# Fitting a minibinder to a Rhodocyclales DUF892 protein

This site on a DUF892 family protein from Rhodocyclales posed a mixed chemical problem. Leucine, methionine and valine side chains lay among amides and charged groups, so a binder had to cover hydrophobic surface without stranding polar atoms away from water.

Target sequence: MLSLIDCLDFIDLDSATIEIIAEHQNMATIVAAELGNQLIADLRGIHVLHEMHQDLIARAAERQDLAREKELRKVYDAFKRKYPMPRQF

Starting minibinder, 90 residues: SREEKLEDVRKFIRRNRKILEGYAKHLEKVKKVKDEKERKRLARRAVGILEYILDVVAGFMEEFPELYEKLKKLYEKAKKLFEEFKKLAQ

Computed backbone of the complex, before any changes:
């Protein structure tokens, strides 16, 4: 059974994802956690999280911050394994 | 059940009130960012998330007329913040 309550109760947002949201949106971690729980609840929200990672990676590359870019790509690879990019929709 | 779905949507509303309170505080901070390029970048990032929130809330307004008035209030708050950040992003 998949209800909105069950999804919210069983979705365990890891700290790396919370940190990505907090960095991307310049938010306190508590607010980023609330937003993250919202975003992982549906495919469109998961797509938004992919875009956040990509935007941070692109910014690091634009600034030629190679160490940060490498770190962000590693974090994104781990995220992609848990939340694959939604196909279509 | 319909009642379970309605309770899920009520929880969604409470969560998004907290998120929008966070964006209201963020808006006031972004207004004070002196570097124009950085201010626009921060604003554009907020616009993207608020657009997502508006779309989700609009869908719930269609699906759950029982909660329309609460969802409409949430929508209006999100829309106001969205327009404020859009001005800064220009």

All structures and binding effects described here were computed, and confirming them would take experiments. Each variant was made from, and compared with, the best design so far, called the working design.

## 1. Tryptophan in place of Phe12

Phe12, on the binder's first helix, rested against target Gln38. Tryptophan there was expected to reduce affinity. It kept that contact and added a hydrogen bond to Gln38, but binder Arg15 and Tyr52 lost their packing against target Gln38 and Val48, respectively. The larger ring may have unsettled the fit.

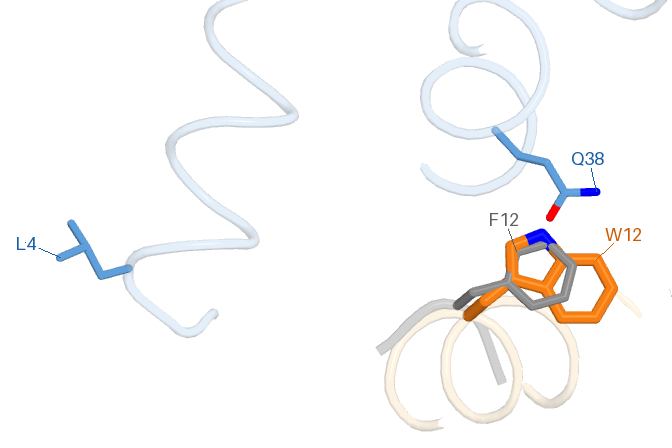
Binder Phe12 (old side chain, gray) and its tryptophan replacement (orange) appear with target Leu4 and Gln38 (blue). In every panel, a dashed line is a polar contact in that particular model; some don't hold up in repeat predictions, and the text doesn't count them.

## 2. Glutamine in place of Lys29

Binder Lys29 had no lasting contact with the target, and glutamine left predicted affinity about the same. The new residue also found no partner, and the loss of packing between binder Tyr52 and target Val48 carried no evident cost.

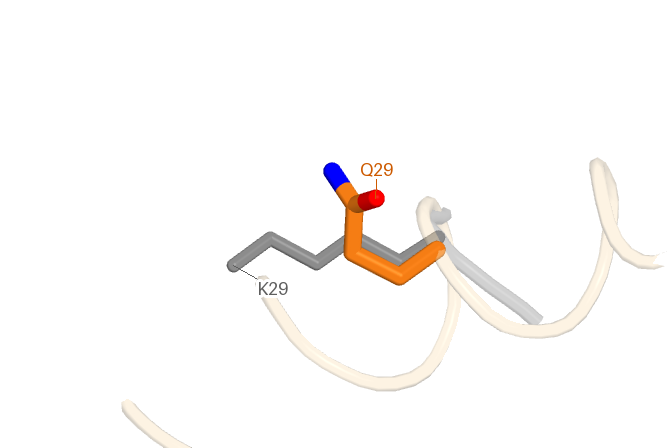
Glutamine replaces binder Lys29, with no target residue near enough to draw.

## 3. Phenylalanine in place of Ile49

Ile49, on the binder's second helix, nestled against target Gln25, Leu35 and Met52. This mutation was expected to reduce affinity sharply. No reliable binding pose emerged, perhaps because a rigid aromatic ring could not fit where isoleucine had.

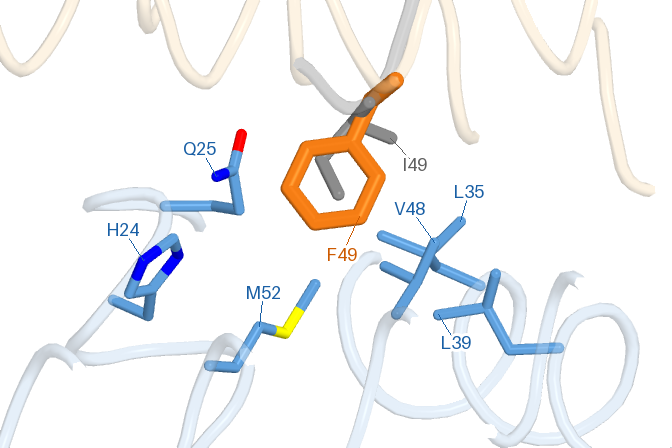
Phenylalanine replaces binder Ile49 near target Gln25, Leu35 and Met52.

## 4. Tyrosine in place of Ile19, threonine in place of Arg45

Binder Ile19 touched target Glu34 and Leu35, while binder Arg45 hydrogen-bonded with target His24 and Gln25 and formed a salt bridge with target Asp55. A large reduction in affinity was expected for the pair, and the binder could not be placed with confidence. Crowding by tyrosine or loss of the salt bridge could have been responsible.

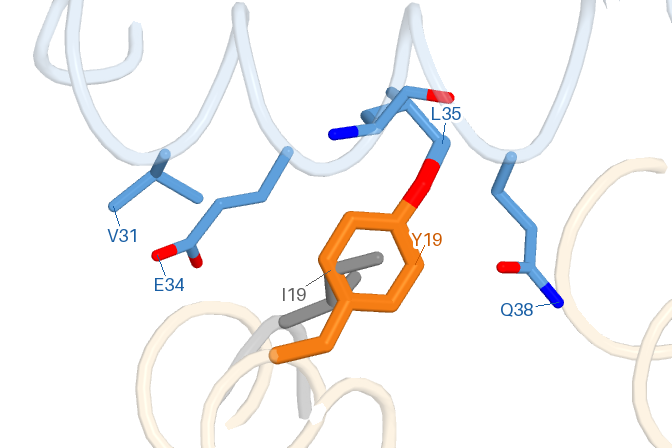
Tyrosine replaces binder Ile19 beside target Val31, Glu34 and Leu35.

## 5. Leucine in place of Arg15

Binder Arg15 lay against target Glu34 and Gln38, pairing its charge with Glu34. Leucine was expected to reduce affinity. It retained only the packing on Glu34, while binder Ile19, His26 and Arg45 each lost a contact. The salt bridge probably helped seat the binder.

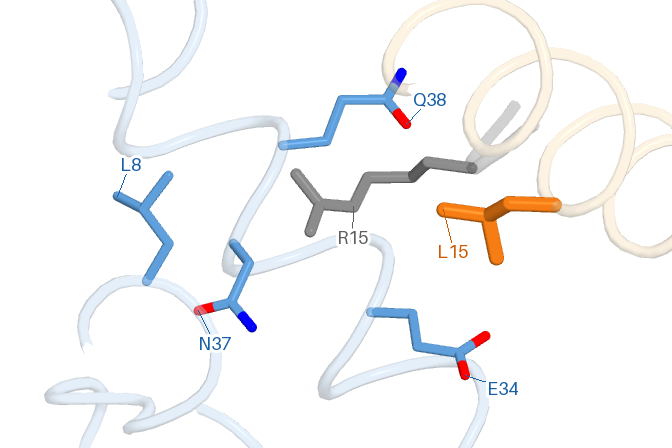
Leucine replaces binder Arg15 near target Glu34, Asn37 and Gln38.

## 6. Asparagine in place of His26

Binder His26 hydrogen-bonded to the backbone of target Gln25. Asparagine was expected to enhance affinity, and this variant became the working design. The smaller amide kept that bond and added one to target Asn26, which may have outweighed the loss of binder Arg45's bond to the target His24 backbone.

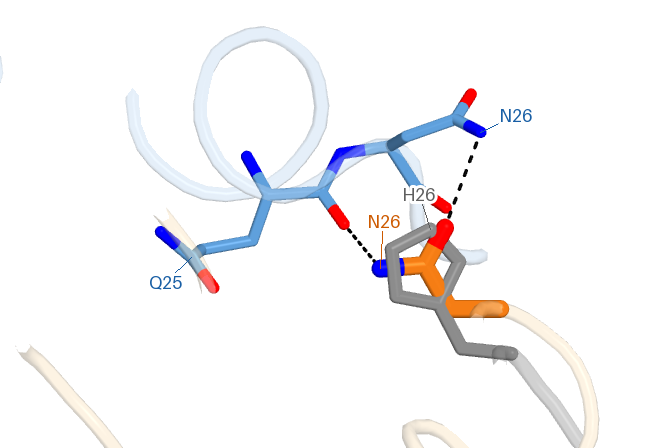
Asparagine replaces binder His26 beside target Gln25 and Asn26.

## 7. Glutamate in place of Lys29, arginine in place of Ile49

Binder Lys29 grazed target Asn26, and binder Ile49 sat against target Gln25, Leu35 and Met52. Together the mutations were expected to leave affinity little changed, and neither was kept. The pose, however, was different: binder Glu29 touched target Leu4, while binder Arg49 formed salt bridges with target Asp9 and Asp12. The result therefore did not show that the original site tolerated arginine.

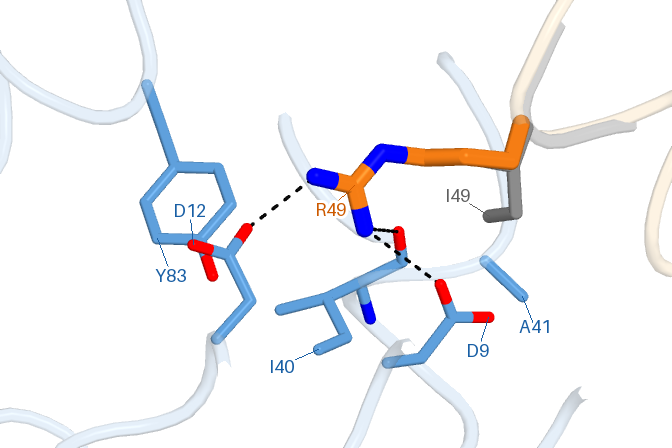
Arginine replaces binder Ile49 near target Asp9, Asp12 and Ile40, with the old binder superposed on the new pose.

## 8. Valine in place of Asn26

The binder's Asn26 hydrogen-bonded to target Asn26 and the target Gln25 backbone. Enhanced affinity was expected with valine, which was carried forward. It gave up both bonds and packed against target Met27, while binder Lys29 gained a bond to the target Asn26 backbone. Covering methionine may have been worth more than hydrogen bonds that competed with water.

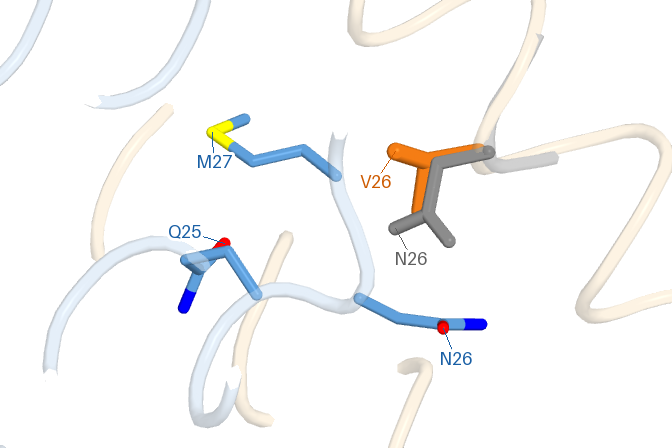
Valine replaces binder Asn26 alongside target Gln25, Asn26 and Met27.

## 9. Lysine in place of Ala46

Binder Ala46 only brushed target Gln25. The mutation to lysine was expected to reduce affinity. Although it packed against Gln25 and hydrogen-bonded to target Asn26, binder Ile49 and Asp55 lost packing against target Gln25 and Arg44, respectively. The long side chain apparently made its contacts at the expense of others.

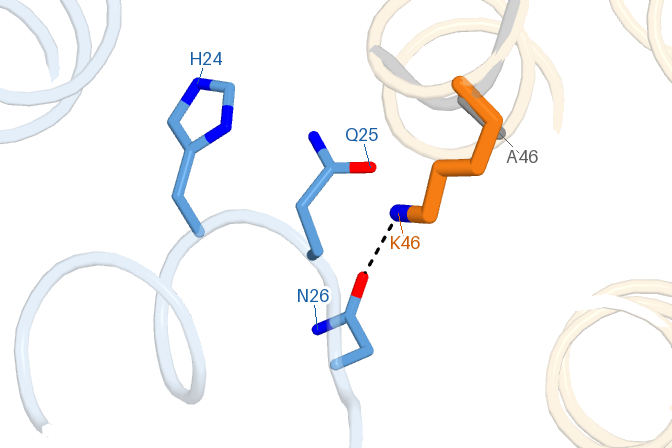
Lysine replaces binder Ala46 near target His24, Gln25 and Asn26.

## 10. Leucine in place of Tyr52

Binder Tyr52 spread across target Leu39, Arg44 and Gly45 and hydrogen-bonded to target Asp42. With leucine, expected affinity fell steeply and no dependable pose remained. It presumably could replace neither the broad ring nor the hydroxyl.

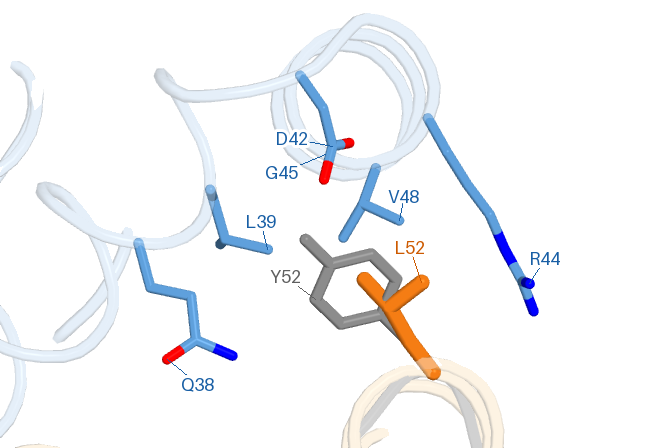
Leucine replaces binder Tyr52 near target Leu39, Asp42 and Arg44, with the variant superposed on the earlier pose.

## 11. Glutamine in place of Leu42, lysine in place of Val56

Neither binder residue touched the target consistently in the working design. The pair was expected to enhance affinity, and both mutations were kept. Binder Gln42 packed against and hydrogen-bonded to target Asn26, which also gained a bond from binder Lys29, while binder Lys56 formed a salt bridge with target Asp42. Either mutation, or both, could have supplied the gain.

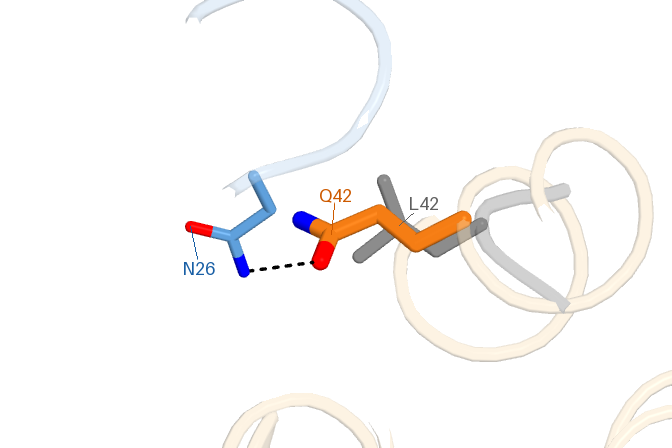
Glutamine replaces binder Leu42 beside target Asn26.

## 12. Isoleucine in place of Lys56

Binder Lys56 paired with target Asp42. Isoleucine was expected to make little difference to affinity, so lysine stayed. The new side chain merely skimmed target Gln38 and Asp42. The salt bridge thus seemed dispensable, hinting that binder Gln42 mattered more, although that mutation was never tested alone.

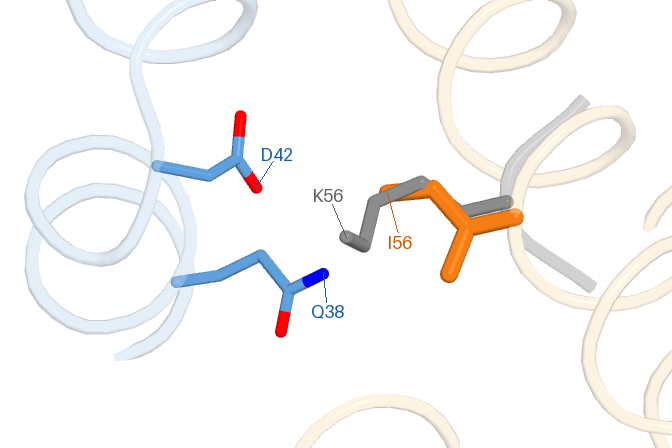
Isoleucine replaces binder Lys56 near target Gln38 and Asp42.

## 13. Arginine in place of Ile49

Binder Ile49 still contacted target Gln25, Leu35 and Met52. Introduced alone, arginine was expected to reduce affinity greatly. This time no credible pose appeared, consistent with the cost of burying a large, charged group against leucine and methionine.

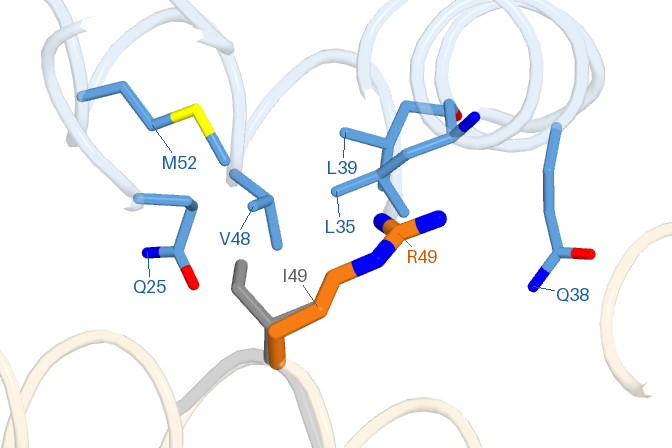
Arginine replaces binder Ile49 near target Gln25, Leu35 and Met52, with the variant overlaid on the earlier pose.

## 14. Asparagine in place of Lys29

Binder Lys29 now hydrogen-bonded to both the backbone and side chain of target Asn26. Predicted affinity held roughly steady with asparagine, which was not adopted. It made no persistent contact, suggesting that lysine's bonds had contributed little.

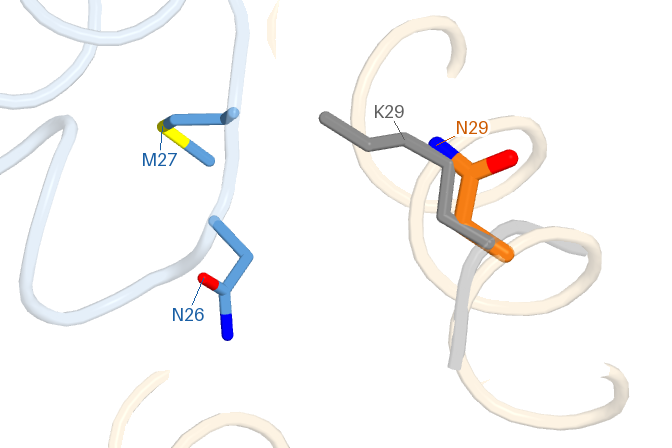
Asparagine replaces binder Lys29 near target Asn26 and Met27.

## 15. Glutamate in place of Arg45, asparagine in place of Ile49

Binder Arg45 engaged target His24, Gln25 and Asp55, and binder Ile49 covered target Gln25, Leu35 and Met52. These mutations were expected to reduce affinity severely, and the pose became uncertain. Repulsion from target Asp55 and lost hydrophobic packing were both plausible causes, but could not be separated.

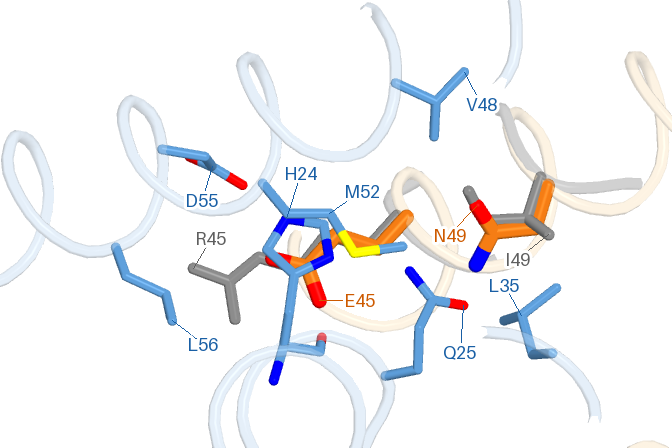
Glutamate and asparagine replace binder Arg45 and Ile49 near target His24, Leu35, Met52 and Asp55, with the variant overlaid on the earlier pose.

## 16. Isoleucine in place of Asn16

Binder Asn16 hydrogen-bonded to target Gln38. No appreciable change in affinity was expected from isoleucine, and asparagine stayed. Isoleucine made only glancing contact with Gln38, while binder Tyr52 gained packing against target Asp42. The lost bond was apparently minor or compensated.

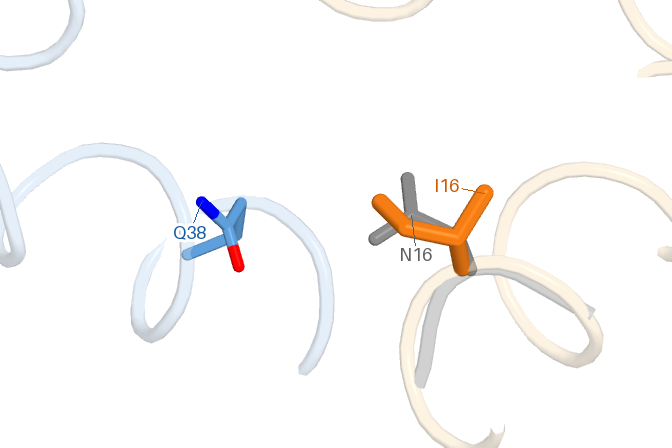
Isoleucine replaces binder Asn16 beside target Gln38.

## What the predictions favored

The best design was variant 11, with valine in place of His26, glutamine in place of Leu42 and lysine in place of Val56. Its interface was confidently modelled, and its expected affinity was far above that of the starting design.

Final sequence: SREEKLEDVRKFIRRNRKILEGYAKVLEKVKKVKDEKERKRQARRAVGILEYILDKVAGFMEEFPELYEKLKKLYEKAKKLFEEFKKLAQ

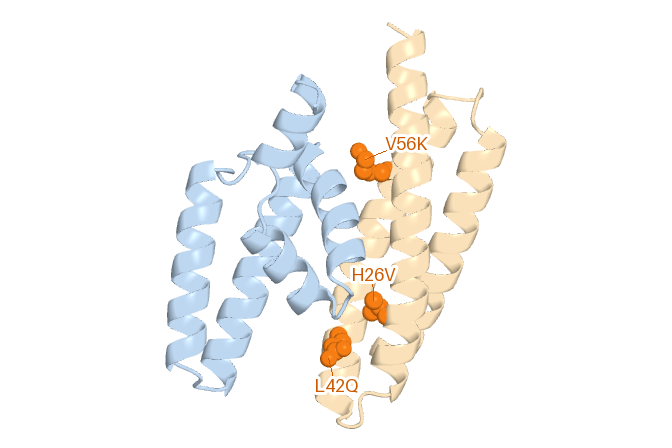
The final complex shows the target in pale blue and the binder in pale orange, with side chains that differ from the start as orange spheres.

The predictions favored a core on the binder's second helix: a compact hydrophobic Ile49 against target Leu35 and Met52, and an aromatic Tyr52 across target Leu39, Arg44 and Gly45. Binder Arg15 supplied a useful positive charge opposite target Glu34. Binder Arg45 may have done likewise at target Asp55, though it was never mutated alone.

Around that core, the models preferred a small hydrophobic residue at binder position 26, facing target Met27, and the combination of binder Gln42 and Lys56, facing target Asn26 and Asp42. Binder positions 16, 29 and 56 each tolerated losing their polar contacts. The predictions argued against extra bulk at binder positions 12 and 46, even with new hydrogen bonds, against leucine at 15 or 52, and against an aromatic ring or a positive charge at 49.